Client: The target is a DNA/RNA-binding protein Alba-like domain-containing protein from Digenea: MKTKDAKPGRVWEISELLAEEDHLSQQVKEYFSPTGFHHIFISAKSSMIAQTLYIGRRLDRLLHRYHSMSQTGLAKNPGELWLHGIGPRAIERCVDLALHLENRLYPGHISTSVRTSTCATIRQAIAAVEPGSVSITEQEQPKSAIHIQLRLIPTRG

The starting minibinder is: MRRRYDEADKRSLAAIIRRTDPENASEEVFRVFLSLARRMSRGRDGELVREALRALRAARRAA

Computed backbone of the complex, before any changes:
């Protein structure tokens, strides 16, 4: 069940809310992950090591596919990934990840391109109404975002 | 969580800053770049980062 209701906020019994907690997160997940293989949304809450490994597996698949296809004359370029960070901590993490990937994990293999935007995020405000009941209100909150393209460069060779 | 930055990191950060579209670089993004630059201020390649920041700031004002 989803908690997406018209404004003003819906009043929830707490037992009801606990049963639907994952559905509240589903709307947030859909906002941040509209996307296929080439777009990665970065949370500052996740381990940078885990994020590095995740991104690396995607880059390795692109390179492997490129090398396989180049032997048959079908390959044009290895492609790219986009890292998306919303809010200041995620923006910083995206930059850190890009530096690490470019300089340590894939030296000579990555060209970067940067864009920024303002994204609407949904903030849930929770207020106690009476014992055992809360009100949940959803509001758009604009945040800055960074979008870093990691374009793979084929190795000469 | 804390990273050490070497001279290659400084050069790459400078390039990232220079490739940032000044029309779309918000104050929040600029402050993140500034925070990173402060952690990379030592060494000669730290000057490359500071120079890129000055150029982005100037380009943002002209936009």
């Amino acid at each position: 069940m989803k908690t997406k209701d018209a404004k003003p906020g819906r009043v929830w019994e707490i037992s009801e809310l606990l049963a639907e907690e994952d559905h509240l997160s589903q709307q947030v997940k859909e906002y941040f992950s509209p996307t296929g293989f080439h777009h990665i949304f970065i949370s500052a809450k996740s381990s940078m090591i885990a994020q590095t490994l995740y991104i690396g597996r995607r880059l390795d698949r692109l390179l492997h596919r490129y090398h396989s296809m180049s032997q048959t004359g079908l390959a044009k370029n290895p492609g790219e990934l986009w890292l998306h960070g919303i809010g200041p901590r995620a923006i910083e993490r995206c930059v850190d990840l890009a530096l690490h990937l470019e300089n340590r994990l894939y030296p000579g293999h990555i060209s970067t391109s940067v864009r920024t935007s303002t994204c609407a995020t949904i903030r849930q405000a929770i207020a106690a109404v009476e014992p055992g009941s809360v009100s949940i209100t959803e509001q758009e909150q604009p945040k800055s975002a960074i979008h870093i393209q990691l374009r793979l460069i084929p190795t000469r060779g | 969580m804390r990273r050490r930055y070497d001279e290659a990191d400084k050069r790459s950060l400078a390039a990232i800053i220079r490739r940032t579209d000044p029309e779309n670089a918000s104050e929040e993004v600029f402050r993140v770049f500034l925070s990173l630059a402060r952690r990379m201020s030592r060494g000669r390649d730290g000057e490359l980062v500071r120079e890129a920041l000055r150029a982005l700031r100037a380009a943002r004002r002209a936009a």

Consultant: All structures and binding effects here are computed by a model, not measured.

Client: What happens if the first step changes the binder's Val29 to Ile and Leu36 to Glu?

Consultant: Predicted binding is greatly reduced. In the binder's second helix, Val29 rests on target Thr116, and Leu36 on target Glu92 and Val95. The variant cannot be placed reliably. A carboxylate beside Glu92 is a plausible problem, though the mutations are not separated.

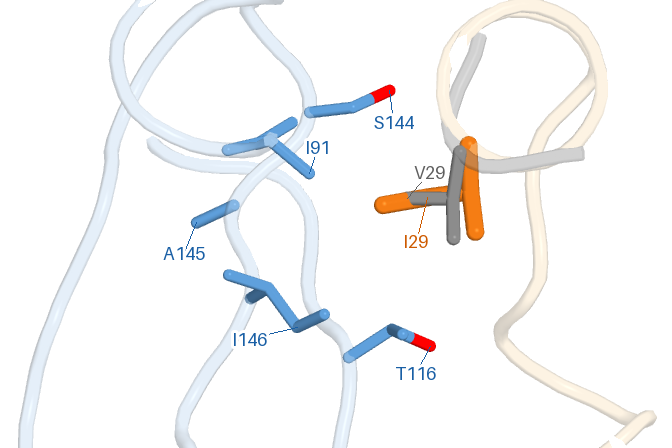
Val29 to Ile near target Ile91, Thr116 and Ser144, with the old side chain gray, the new one orange and target residues blue. The close-ups each come from a single predicted structure, whose polar contacts are dashed; some don't hold up in repeat predictions, and the text doesn't count them.

Client: How about Phe33 to Trp with Leu36 to Ala?

Consultant: The pair is predicted to be very harmful. Binder Phe33 normally lies against Ile146 on a target strand, but no dependable arrangement emerges now. Tryptophan may crowd that spot, while alanine may be too short to replace leucine against target Val95.

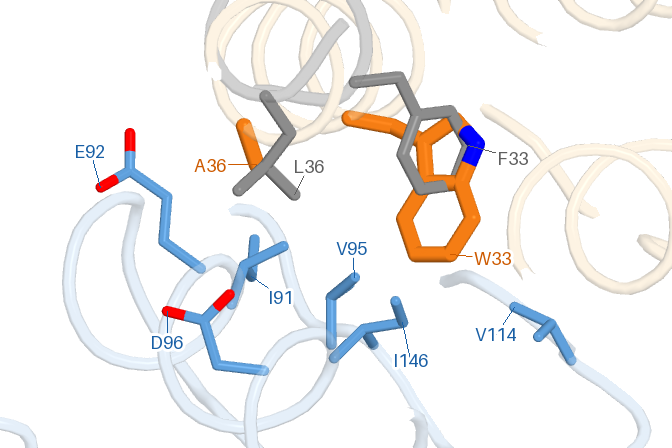
Phe33 to Trp and Leu36 to Ala, with target Glu92, Val95 and Ile146.

Client: And Ser26 to Val with Glu28 to Met?

Consultant: Predicted affinity is much lower. Ser26, in the loop between the binder's helices, and Glu28, in the second helix, both hydrogen-bond to target Ser144. Valine instead leans on target Thr116, and methionine on target Gly87, Pro88, Ile91 and Ser144. This nonpolar packing apparently cannot replace the hydrogen bonds, and some contacts near the binder's N-terminus also disappear.

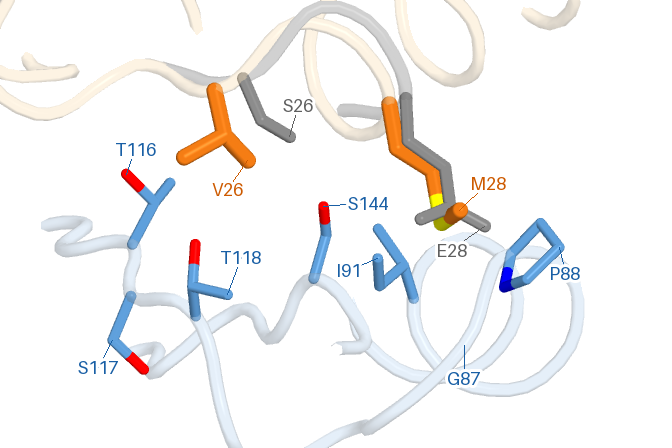
Ser26 to Val and Glu28 to Met, with target Pro88, Thr116 and Ser144.

Client: What does Tyr5 to Arg with Glu28 to Ile do?

Consultant: It is predicted to impair binding severely. Tyr5, in the binder's N-terminal loop, hydrogen-bonds to target Asp96 and touches Leu99. Arginine gives up both and sits against target Arg104, positive beside positive. Binder Ile28 still reaches target Pro88 and Ser144, but without glutamate's hydrogen bonds. Either change could be responsible.

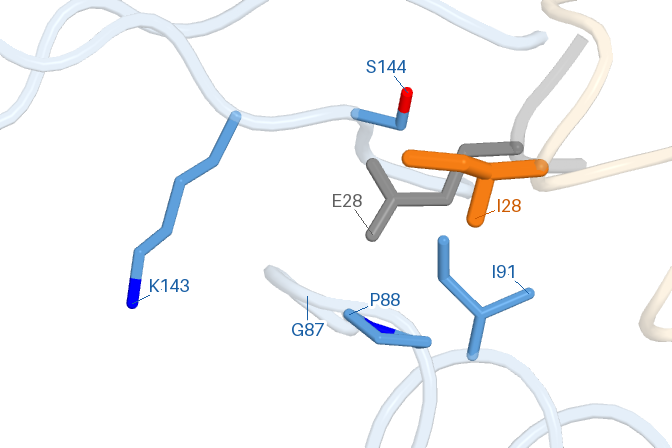
Glu28 to Ile, with target Pro88, Ile91 and Ser144.

Client: Suppose Glu28 to Ile comes with Ile16 to Thr?

Consultant: Predicted binding falls sharply. Ile16, in the binder's first helix, covers target Val114, which the smaller threonine only grazes. Binder Ile28 again lacks the bonds to target Ser144, and binder Phe33 leaves target Ile146. The repeated losses suggest Glu28 matters, although it is never changed alone.

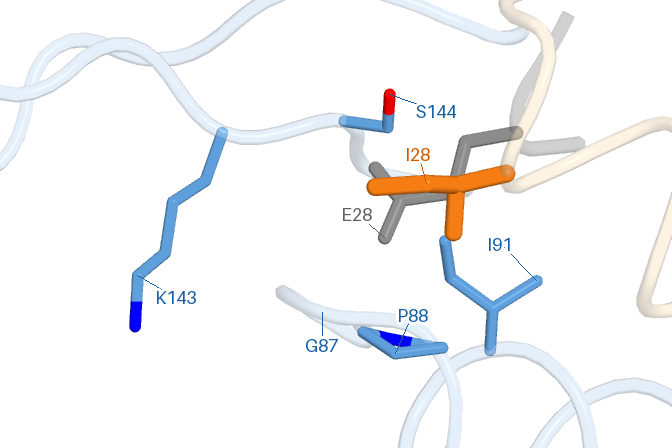
Glu28 to Ile beside target Gly87, Pro88 and Ser144.

Client: What about Asp9 to Trp by itself?

Consultant: That mutation is predicted to be strongly deleterious. Asp9, in the binder's first helix, hydrogen-bonds to target Asn103 and forms a salt bridge with Arg104. With tryptophan, the complex has no convincing arrangement. The large, rigid ring probably fits poorly against this target helix.

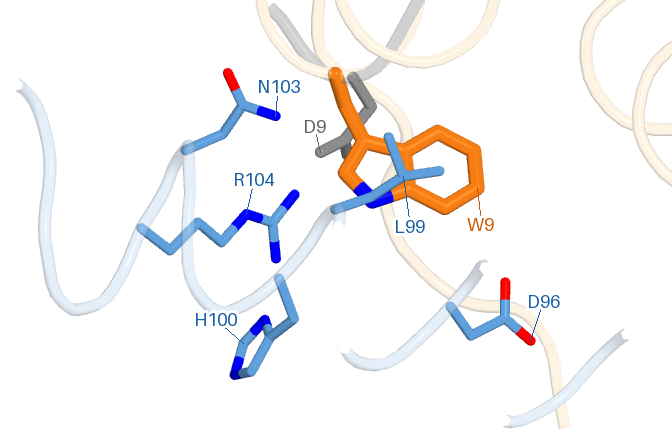
Asp9 to Trp, with target Leu99, His100, Asn103 and Arg104.

Client: Then Arg3 to Tyr with Asp9 to Met?

Consultant: Predicted binding is improved, and this becomes the running best. Binder Met9 trades aspartate's polar bonds for packing against target Leu99, His100, Asn103 and Arg104, and binder Leu13 now meets Leu99 too. A flexible chain may settle where tryptophan cannot. In the binder's N-terminal loop, Tyr3 loses arginine's salt bridge to target Asp96, but also removes a positive charge near target Arg104. Neither mutation can take sole credit.

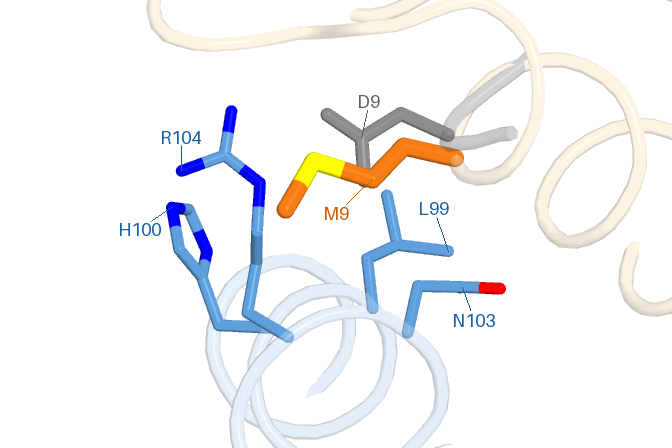
Asp9 to Met, with target Leu99, His100, Asn103 and Arg104.

Client: From that design, how do Leu13 to Gln and Ala25 to Gln fare?

Consultant: Predicted affinity drops steeply. Before the change, Leu13 in the binder's first helix contacts target Leu99, and Ala25 in its central loop just brushes target Thr116. Afterwards, the binder's position is uncertain. A polar amide may spoil the leucine pairing, or the loop may not accommodate glutamine.

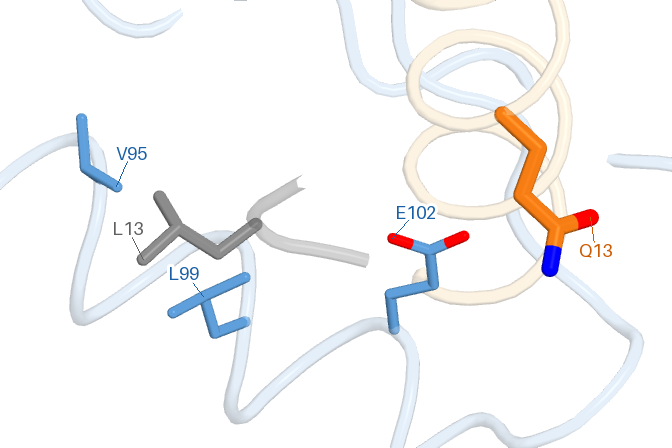
Leu13 to Gln, overlaid on the earlier design's pose, with target Val95, Leu99 and Glu102.

Client: And Ser12 to Glu?

Consultant: It is predicted to be very harmful. Ser12, in the binder's first helix, hydrogen-bonds to target Glu102 and Asn103. Glutamate finds a bond to target Thr112 and touches Leu99, but loses serine's bonds and brings negative charge beside Glu102. Binder Ala8 and Phe33 also lose their packing. Repulsion and extra length are the likely causes.

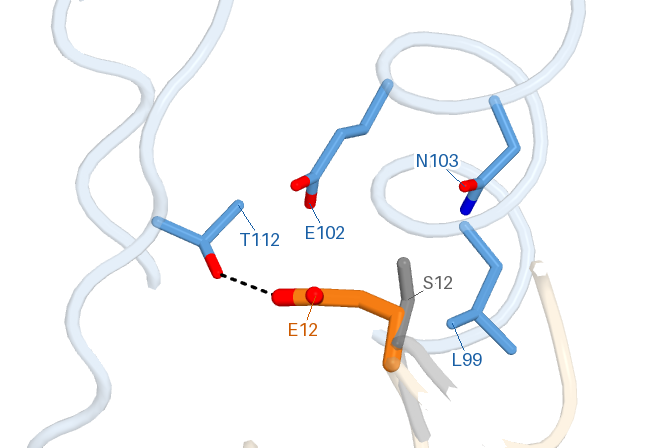
Ser12 to Glu, with target Leu99, Glu102, Asn103 and Thr112.

Client: What comes of Arg19 to Gln?

Consultant: Predicted affinity is higher, so Gln19 joins the running best. Late in the binder's first helix, arginine bonds to the backbone and side chain of target Thr112. Glutamine bonds to the backbones of both Thr112 and Val114, and rests against Val114. Its amide can donate and accept hydrogen bonds, which probably suits the exposed edge of a strand.

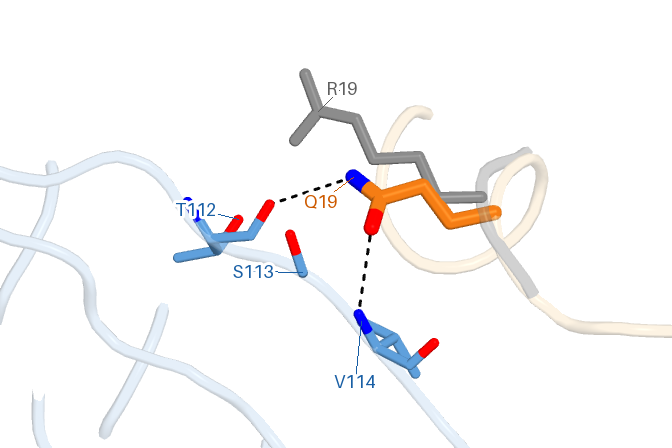
Arg19 to Gln, with target Thr112, Ser113 and Val114.

Client: How does Val29 to Asn with Met40 to Ala turn out?

Consultant: Predicted binding is much reduced. Binder Asn29 only skims target Ile91, Thr116, Ser144 and Ala145, where valine sits firmly on Thr116. Farther along the second helix, binder Ala40 loses methionine's faint contact with target Leu99, and the binder shifts. Less nonpolar support along this helix may explain it.

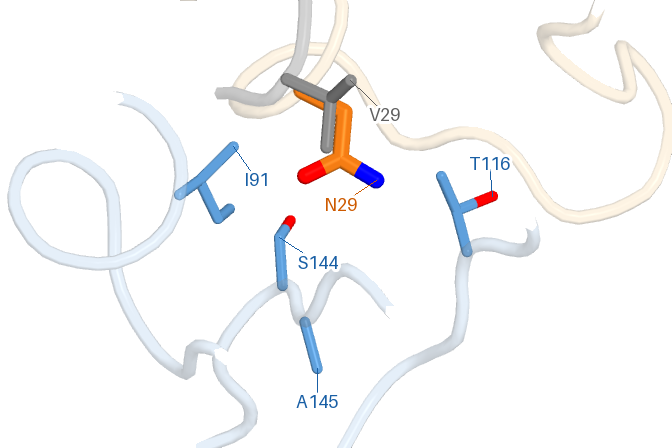
Val29 to Asn, with target Ile91, Thr116, Ser144 and Ala145.

Client: What about Tyr3 to Arg with Asn24 to Thr?

Consultant: Together they are predicted to be beneficial, and both enter the running best. Binder Tyr3 has no lasting contact by now, whereas arginine restores the salt bridge to target Asp96, albeit near target Arg93. In the central loop, binder Thr24 keeps asparagine's backbone bond to target Thr116 and adds bonds to that residue's backbone and side chain. Binder Ala25 also gains a backbone bond there. The loop looks better anchored, though either mutation may drive the gain.

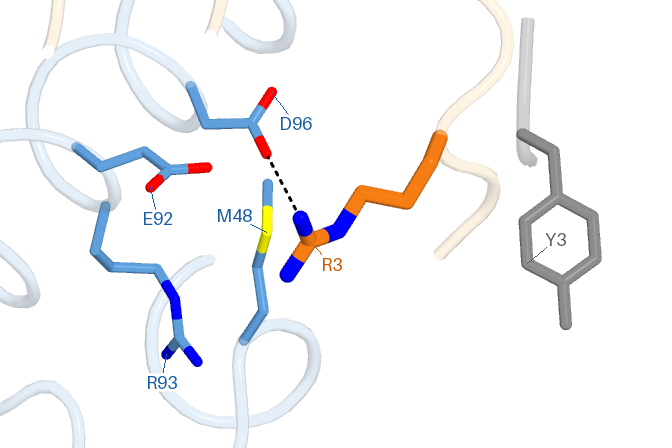
Tyr3 to Arg, with target Glu92, Arg93 and Asp96.

Client: And Ala15 to Lys?

Consultant: Predicted binding is essentially unchanged, so alanine stays. Ala15, in the binder's first helix, has no regular target partner. Lysine forms a salt bridge with target Glu102, while binder Gln19 stops packing against target Val114. These may cancel, or an exposed salt bridge may simply be worth little in water.

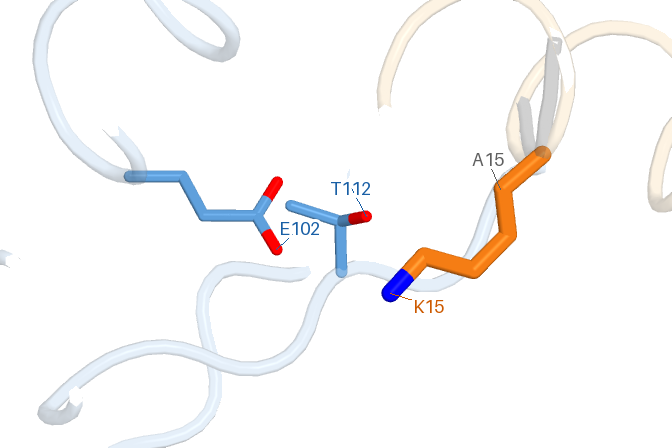
Ala15 to Lys, with target Glu102 and Thr112.

Client: What if Tyr5 goes to Met and Met9 to Asp?

Consultant: This step is predicted to impair binding. Binder Met5 makes no consistent contact, giving up tyrosine's hydrogen bond and packing with target Asp96. Binder Asp9 bonds to target Asn103 but lacks methionine's broad packing. Binder Leu13 and Gln19 also lose their packing on target Leu99 and Val114, respectively.

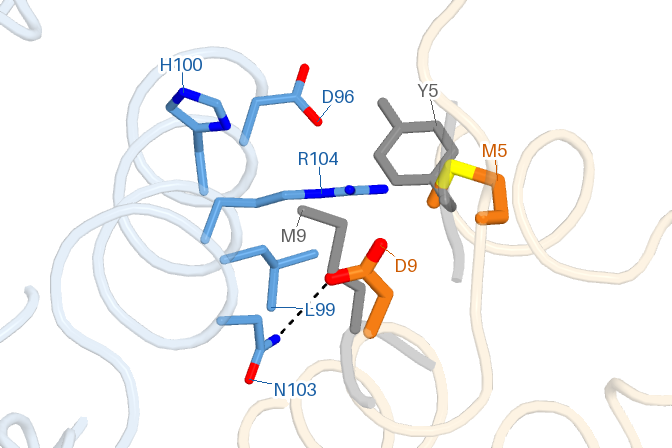
Tyr5 to Met and Met9 to Asp, with target Asp96, Leu99, Asn103 and Arg104.

Client: And Met9 to Asp with Lys10 to Ala?

Consultant: That pair is predicted to be neutral, and the running best stands. Binder Asp9 touches target Leu99, bonds to Asn103 and pairs with Arg104, perhaps offsetting the packing again lost at binder Leu13 and Gln19. Binder position 10 has no stable target contact with either residue. So Met9 seems replaceable, which points to the loss of Tyr5 in the previous step, though the accompanying mutations leave some doubt.

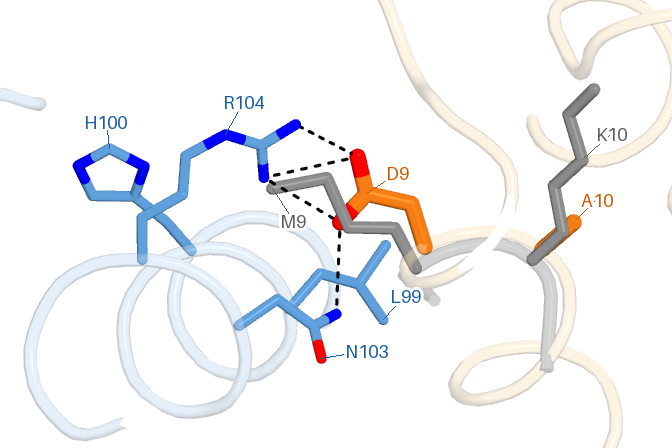
Met9 to Asp and Lys10 to Ala, with target Leu99, Asn103 and Arg104.

Client: How about Thr24 to Leu with Arg39 to Leu?

Consultant: Predicted affinity is far lower, and no trustworthy placement is found. Leucine lacks the hydroxyl that binder Thr24 offers target Thr116. Nor can it make the salt bridge from Arg39, in the binder's second helix, to target Glu92. Two polar anchors go at once, so their shares are unknown.

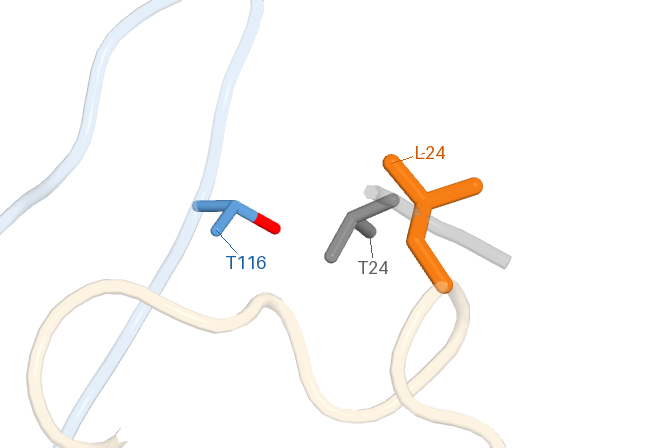
Thr24 to Leu, overlaid on the earlier design's pose, with target Thr116.

Client: What does Arg4 to Val with Ala25 to Tyr give?

Consultant: The combination is predicted to be harmless but no help, and is not kept. Binder position 4 lies at the margin, with arginine brushing target Arg104 and valine brushing His100 and Arg104. Binder Tyr25 loses alanine's backbone bond to target Thr116, and binder Thr24 loses some bonding there too, while binder Val29 gains target Ile91. The contacts do not clearly explain why so little changes.

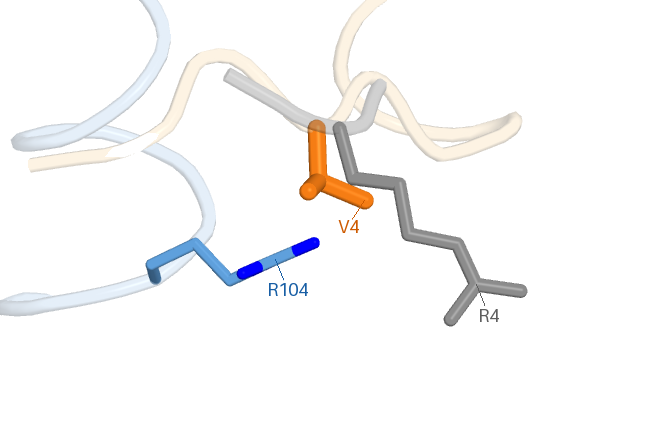
Arg4 to Val beside target Arg104.

Client: Which design is best overall?

Consultant: The one carrying Asp9 to Met, Arg19 to Gln and Asn24 to Thr, with position 3 back at arginine. Its predicted binding is far better than the start's, and its interface is modelled with confidence: MRRRYDEAMKRSLAAIIRQTDPETASEEVFRVFLSLARRMSRGRDGELVREALRALRAARRAA

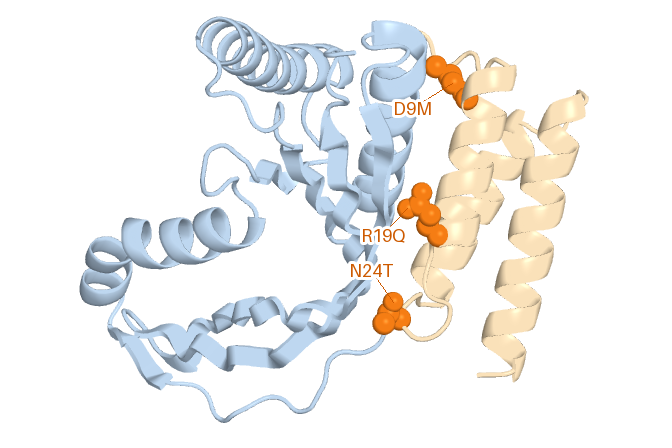
The whole final complex, with the target pale blue, the binder pale orange and side chains that differ from the start as orange spheres.

Client: So what does this target want from a binder?

Consultant: The predictions favor a nonpolar center bordered by well-matched polar groups. The center uses binder Leu13 against target Leu99, Ile16 against Val114, Val29 against Thr116, Val32 against Pro88 and Ile91, Phe33 against Ile146, and Leu36 against Val95.

Along the target's strands, they favor hydrogen-bonding side chains: binder Gln19 for the backbone of Thr112 and Val114, Thr24 for Thr116, and Ser26 and Glu28 for Ser144. Along the target's helical face, they favor binder Tyr5 and Arg3 at Asp96, Arg39 at Glu92, and a small, neutral Ser12 at Glu102 and Asn103. Binder position 9 can take methionine or aspartate, while 4, 10 and 15 appear tolerant.

They disfavor tryptophan at binder position 9 and glutamate at 12. With less certainty, because those mutations come in pairs, they also disfavor shrinking, enlarging or adding polarity to the central side chains, and replacing the polar anchors with nonpolar ones.